User: What surface does this 63-residue minibinder cover on its target, a DUF2634 domain-containing protein from Bacillota?

Target: MELKLTDGKYILGSYQTPEQTDGIEETLQRVLMKLKARRGAFIPLPEYGSRLHLLNREKPSNRIAAARQYVLEALDDEKELELMTLDLLTETDGEAKLSLSFTYKGLYTVAVEAAI

Starting binder: GAANLSEEEREEFLEFFREFFDELSDEDAIVRFRIRKPGSDEEEIIRISLVDVLRERFMRFLS

Folding the sequences together gives this model.
Amino acid sequence: MELKLTDGKYILGSYQTPEQTDGIEETLQRVLMKLKARRGAFIPLPEYGSRLHLLNREKPSNRIAAARQYVLEALDDEKELELMTLDLLTETDGEAKLSLSFTYKGLYTVAVEAAI
Amino acid sequence: GAANLSEEEREEFLEFFREFFDELSDEDAIVRFRIRKPGSDEEEIIRISLVDVLRERFMRFLS
Repeated sequence: MELKLTDGKYILGSYQTPEQTDGIEETLQRVLMKLKARRGAFIPLPEYGSRLHLLNREKPSNRIAAARQYVLEALDDEKELELMTLDLLTETDGEAKLSLSFTYKGLYTVAVEAAI
Repeated sequence: GAANLSEEEREEFLEFFREFFDELSDEDAIVRFRIRKPGSDEEEIIRISLVDVLRERFMRFLS
């Protein structure tokens, strides 16, 4: 075990690790899964996933507010994340993308664009 | 984790994975996260393949 537990890391005997990420990559994998999975599709855990797939049913004037709600809902259990910015981008092919930024552990700033 | 599930719950989980995996598009192949560490002027990029994440999670579930 390593004494870095105060930063969420227990290390003793081995220091060979990608833990320089402080768990960020695993967290980003969960974020991506939760945003892409359709909320309600996994019957045993009906609250898993997001409602982003329903965004095109919202009036255009409501879409940014709805997207923010859907992201916060999907990531509610990710207590080390804080959503900073959210925007919707329309590409030249008409495809919508979600543009997000958030902080992780109050330290890292993370930005991503993902198709929705 | 899979050892804690009933057989019915296990089957629902496997079906969810199959459906999720089948719905992936080429646009889900690689997602790029831009990361800025405290005190750094540089951004780092973490590339995540959603296909690989799903495949890994599925294999973990089976183990």

Expert: It covers a largely hydrophobic helix face, including target L28, L32 and M33, the following loop around F42, and a strand running through L107 to A115. The binder's first helix lies against the loop, its first strand pairs with the target strand, and its second strand and second helix rest on the helix face. All structures and binding changes here come from computational prediction, with no laboratory measurement.

User: What happens with R to E at binder position 34, together with R to V at position 57?

Expert: The pair is predicted to be damaging, so the starting binder remains the parent sequence. Binder E34 keeps the backbone hydrogen bond to target A111 but loses arginine's packing there. Position 57 only grazes the target before and after. Neither substitution can be blamed separately.

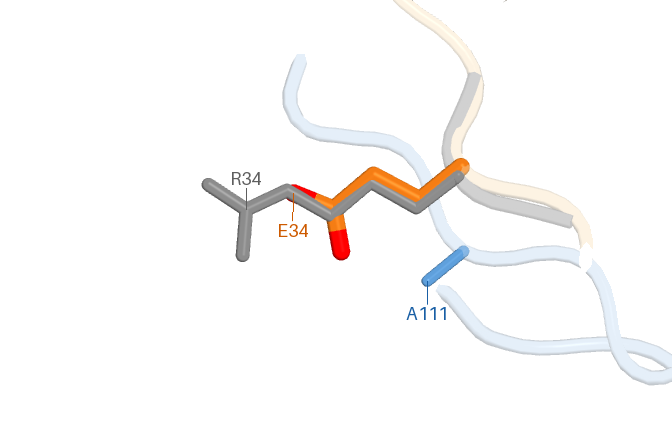
R to E at position 34 beside target A111, with the old side chain gray, the new one orange and the target blue. Here and below, any dashes link polar atoms that lie close in one sampled model; the text goes by what most predictions agree on, which may be fewer bonds.

User: What about K to V at position 37 with I to N at position 46?

Expert: Predicted affinity is far lower, and the variant cannot be placed reliably on the target. In the parent sequence, K37 rests against target Y108, and I46 against target E25 and L28. Shortening one side chain and making the other polar may undermine both patches.

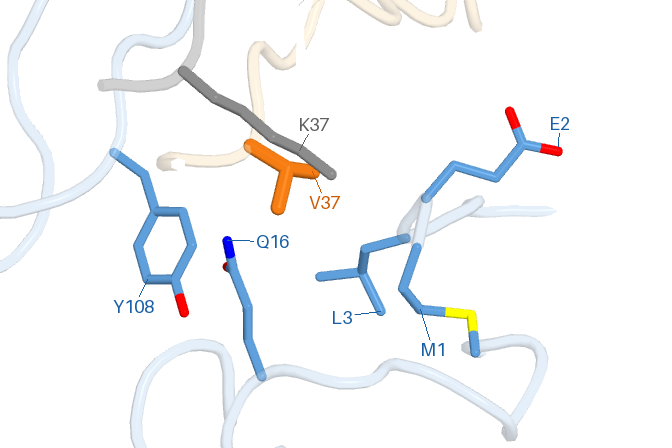
K to V at position 37, with target Y108, E2 and Q16 among the residues drawn.

User: And R to S at position 34 alone?

Expert: The modelled interaction gets weaker. Serine keeps the backbone bond to target A111 without packing against it. The binder shifts, gaining contacts with target F42 and P44 but losing others, including the salt bridge from its E23 to target R38. That rearrangement may matter more than the local loss.

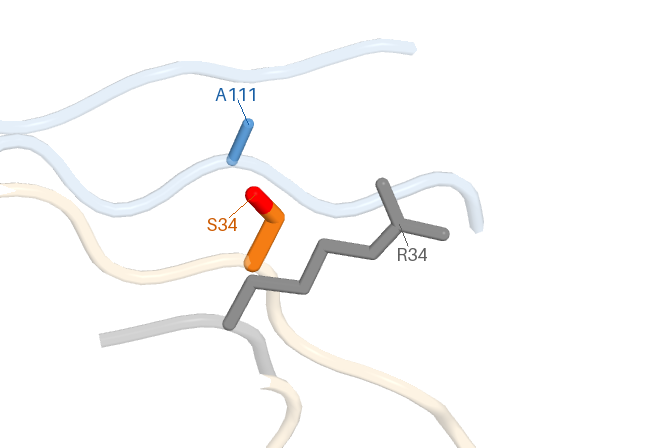
R to S at position 34, next to target A111.

User: How does I to L at position 46 fare?

Expert: It is predicted to be tolerated, with no clear gain, so isoleucine stays. Leucine still touches target E25 but no longer L28, suggesting that a similar hydrophobic side chain can do without that contact.

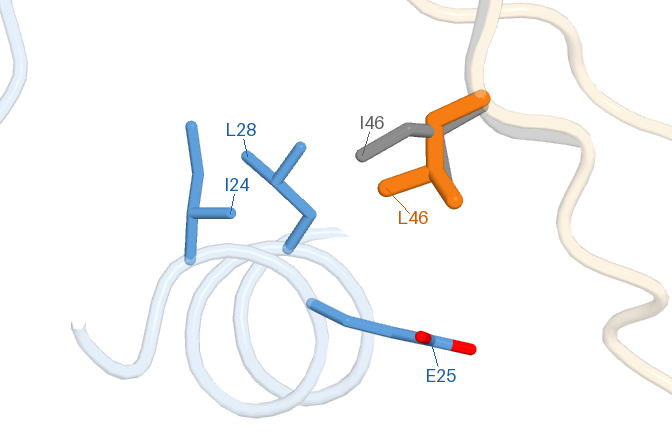
I to L at position 46, with target I24, E25 and L28.

User: What does E to Q at position 27 do?

Expert: Predicted affinity is essentially unchanged. Glutamine replaces a negative charge near target E95 with a hydrogen bond to it, and still touches target A115. The chemistry looks favorable, but the contacts don't explain why no benefit follows. The parent sequence keeps E27.

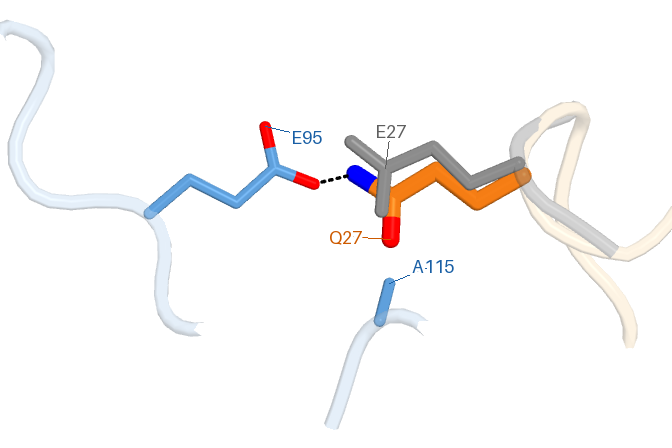
E to Q at position 27, with target E95 and A115.

User: What about D to Q at position 28 plus R to Y at position 34?

Expert: The predicted effect is strongly negative. Binder D28 forms a salt bridge with target K36, which neutral glutamine hardly reaches, while tyrosine preserves both the backbone bond and the packing with target A111. The binder also moves and loses its salt bridge to target R38. Lost charge pairing is a plausible cause, though neither substitution is isolated.

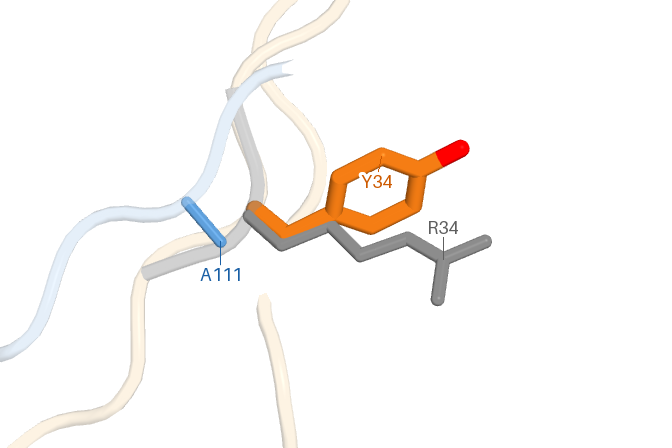
R to Y at position 34, beside target A111.

User: And R to G at position 34 with K to L at position 37?

Expert: This is expected to reduce affinity greatly, and no dependable binding arrangement emerges. The original residues contact target A111 and Y108. Glycine may loosen the binder's pairing strand, and leucine may suit the target tyrosine poorly, but their effects cannot be separated.

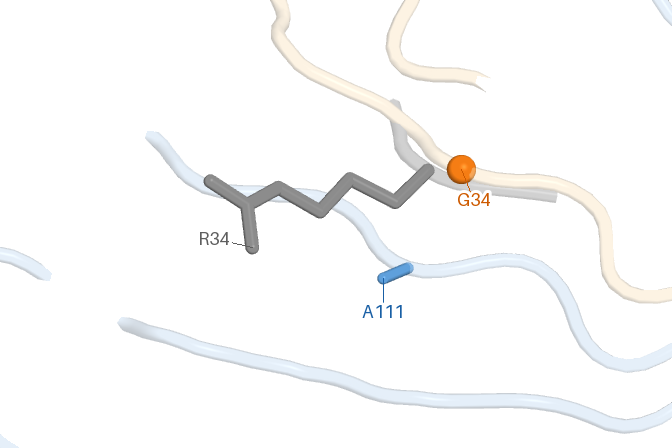
R to G at position 34, with target A111.

User: What happens with L to Y at position 54?

Expert: Predicted affinity is lower. Leucine sits against target M33, whereas tyrosine finds no consistent partner. The binder shifts, and despite some new contacts, its F20 leaves target M33 and A37. The ring may be too bulky for this spot.

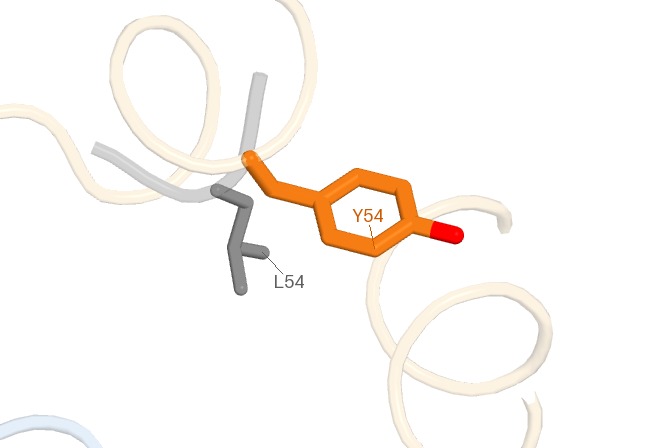
L to Y at position 54, with the old binder overlaid on the new pose and no target residue near enough to draw.

User: And L to A at position 54?

Expert: This is predicted to be advantageous, and the variant becomes the parent sequence. Alanine still touches target M33, while binder F58 gains contact with that methionine and binder R57 hydrogen-bonds to target Q29. A small side chain may let the second helix settle more comfortably.

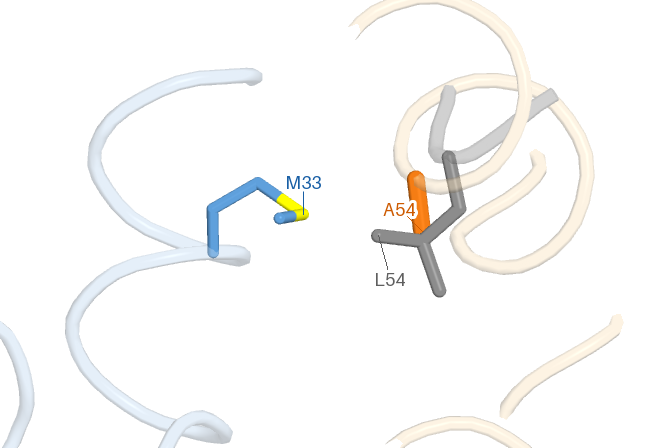
L to A at position 54, beside target M33.

User: On that parent sequence, what does R to L at position 34 do?

Expert: The predicted effect is neutral, and arginine stays. Leucine retains the backbone bond to target A111 but not the packing. In this background, neither that packing nor the positive charge appears essential.

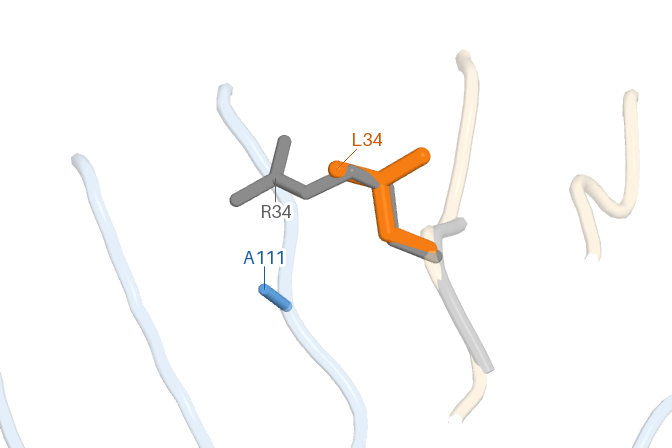
R to L at position 34 near target A111, with the old binder overlaid on the new pose.

User: How about L to M at position 50?

Expert: The modelled interaction gets weaker. Both side chains lie against target L32 and K36. Elsewhere, binder R60 gains a salt bridge to target E26, and binder E23 loses packing against target R38. These contacts don't clearly explain the result, though flexible methionine may cost more to hold in place.

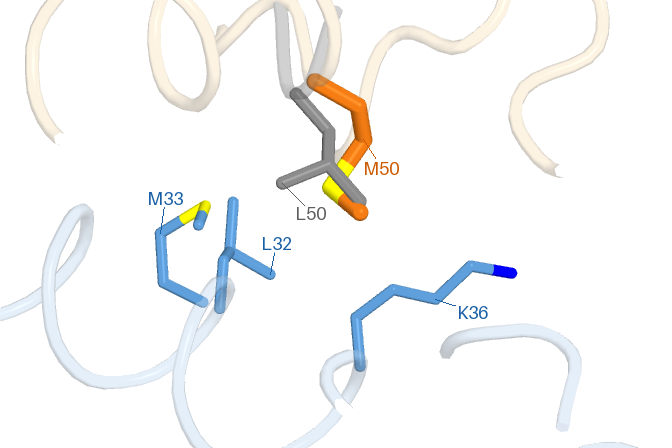
L to M at position 50, with target L32, M33 and K36.

User: What about F to M at position 16 with F to V at position 61?

Expert: Together they are predicted to be severely damaging. Binder F16 nestles among target A37, A41 and F42, whereas methionine touches P44 instead. Valine loses the contact that binder F61 makes with target F42, and the binder shifts. Removing both rings probably weakens the hold on this loop, with each one's share unknown.

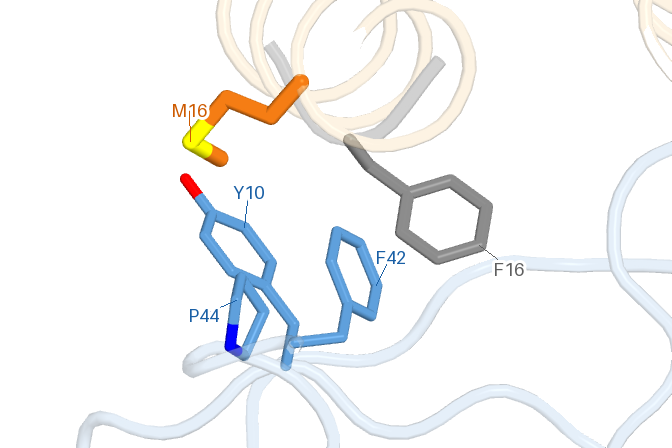
F to M at position 16 with target Y10, F42 and P44, the old binder overlaid on the new pose.

User: And E to Q at position 12 with P to I at position 38?

Expert: The pair is expected to enhance affinity, and both substitutions enter the parent sequence. Binder Q12 keeps contact with target I43 and adds P44. Where proline only rests against target L107, isoleucine also forms a backbone hydrogen bond with it and reaches target Y108 and T109. Binder R36 gains a hydrogen bond to T109 too. Unlike proline, isoleucine has a backbone NH, which may extend the strand pairing, but either substitution could contribute.

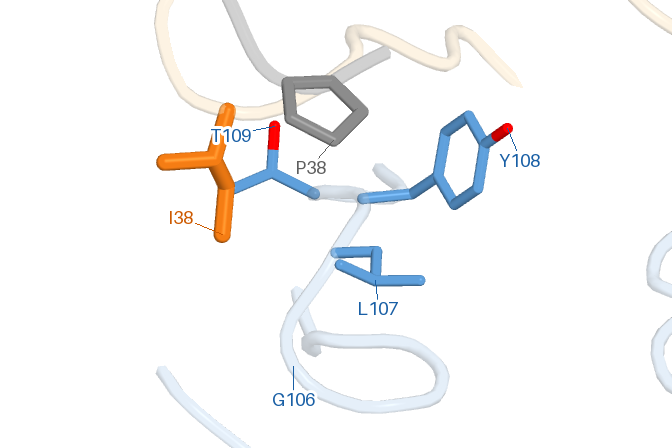
P to I at position 38, with target G106, L107, Y108 and T109.

User: What does R to K at position 57 do?

Expert: Predicted affinity is higher, and lysine is carried forward. Arginine only brushes target Q29 and M33, while lysine settles against M33. Since the charge is unchanged, the gain may come from a better fit of the slimmer side chain.

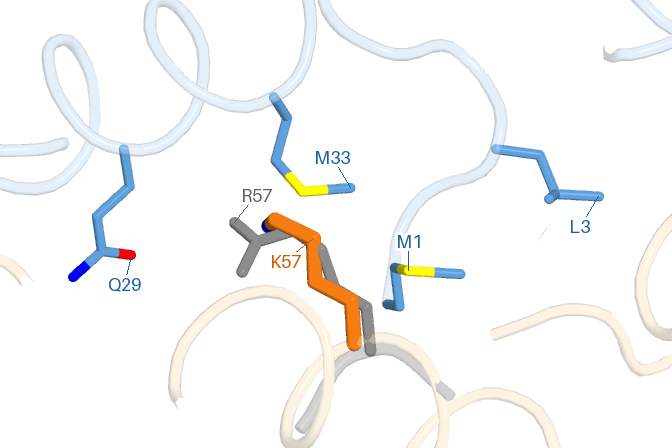
R to K at position 57, with target M1, L3, Q29 and M33.

User: How does I to Y at position 48 fare?

Expert: The predicted effect is negative. Tyrosine keeps isoleucine's contacts with target L28, Q29 and L32 but loses E25. Other contacts rearrange, with target M33 gaining binder A54 and losing binder L50. A large ring with a polar tip may fit this helix face less well.

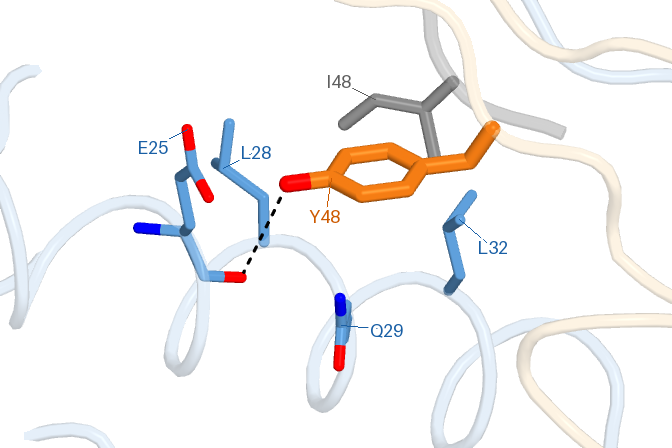
I to Y at position 48, with target E25, L28, Q29 and L32.

User: What about I to M at position 38?

Expert: It is predicted to be tolerated, without improvement, so isoleucine remains. Methionine makes the same backbone bond to target L107 and the same packing along L107 to T109. The exact side-chain shape seems secondary here.

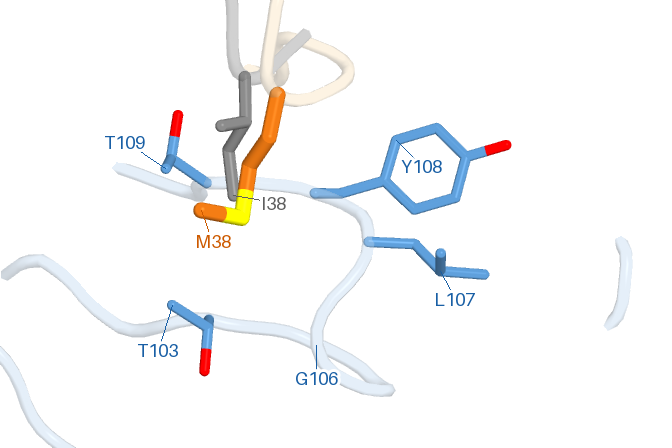
I to M at position 38, with target residues including L107, Y108 and T109.

User: And F to T at position 13?

Expert: The modelled interaction gets stronger, and threonine joins the parent sequence. It touches target F42 as phenylalanine does, while binder E9 gains contact with target P44. The smaller residue may let the first helix sit better against the loop.

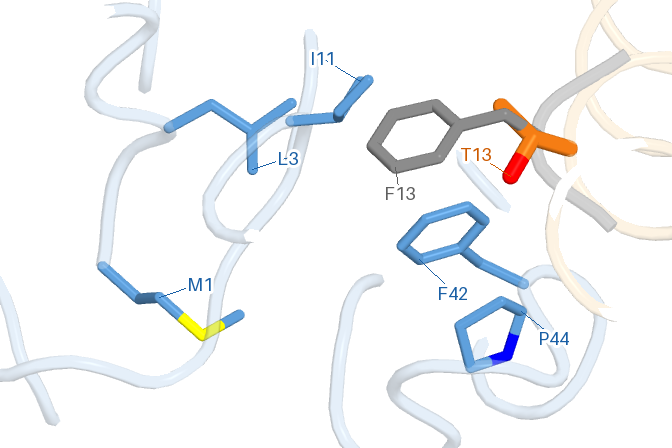
F to T at position 13, with target residues including I11, F42 and P44.

User: What happens with R to K at position 34 and K to E at position 57?

Expert: This variant is expected to reduce affinity and is not kept. Binder K34 retains only the backbone bond to target A111, and binder E57 still touches target M33 despite the reversed charge. The binder shifts, gaining some contacts but losing packing against target K36 and R38 from its L24 and E23. Either substitution could be responsible.

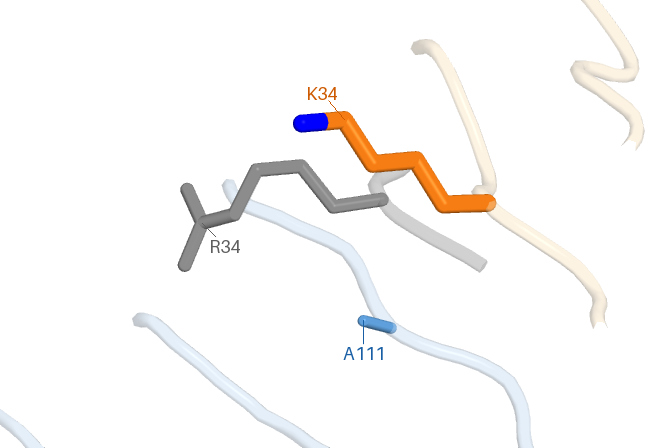
R to K at position 34, beside target A111.

User: What does F to K at position 33 do?

Expert: Predicted affinity is much lower, so phenylalanine stays. Its ring spans target L28, L32, V110 and V112. Lysine loses V110, and although it hydrogen-bonds to the backbone of target E113, neighboring binder contacts with target L32 and T109 disappear. Placing a charge in this hydrophobic patch is probably costly.

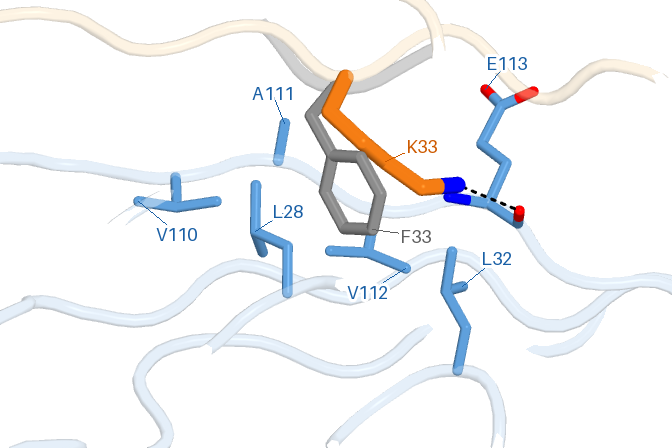
F to K at position 33, with target residues including L28, L32, V110, V112 and E113.

User: Which design is best overall?

Expert: It combines E to Q at position 12, F to T at position 13, P to I at position 38, L to A at position 54 and R to K at position 57. Its predicted affinity is far higher than the starting binder's, and its interface is modelled with confidence.

Final binder: GAANLSEEEREQTLEFFREFFDELSDEDAIVRFRIRKIGSDEEEIIRISLVDVAREKFMRFLS

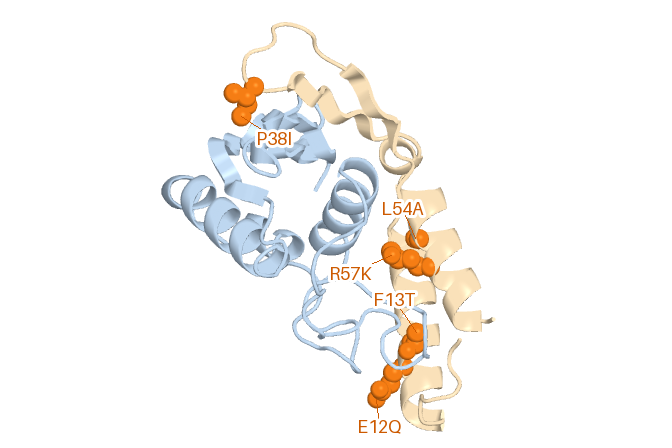
The final complex, with the target pale blue, the binder pale orange and the side chains that differ from the start as orange spheres.

User: What does this target want from a binder?

Expert: The predictions favor a hydrophobic center: an aromatic ring at binder position 33 between the target's helix and strand, and branched aliphatic residues at 48 and 50 along the helix. They favor keeping F16 and F61, though those are only changed together, and the best design retains F20 against target M33 and acidic residues at 23 and 28 opposite target R38 and K36.

Around that center, they favor small residues at binder positions 13 and 54, lysine at 57, and isoleucine or methionine at 38, pairing with the target strand, alongside glutamine at 12. Position 34 accepts arginine or leucine.

They argue against lysine at 33, tyrosine at 48 or 54, methionine at 50 and serine at 34, and against paired changes that disturb the binder's strands or its salt bridge to target K36.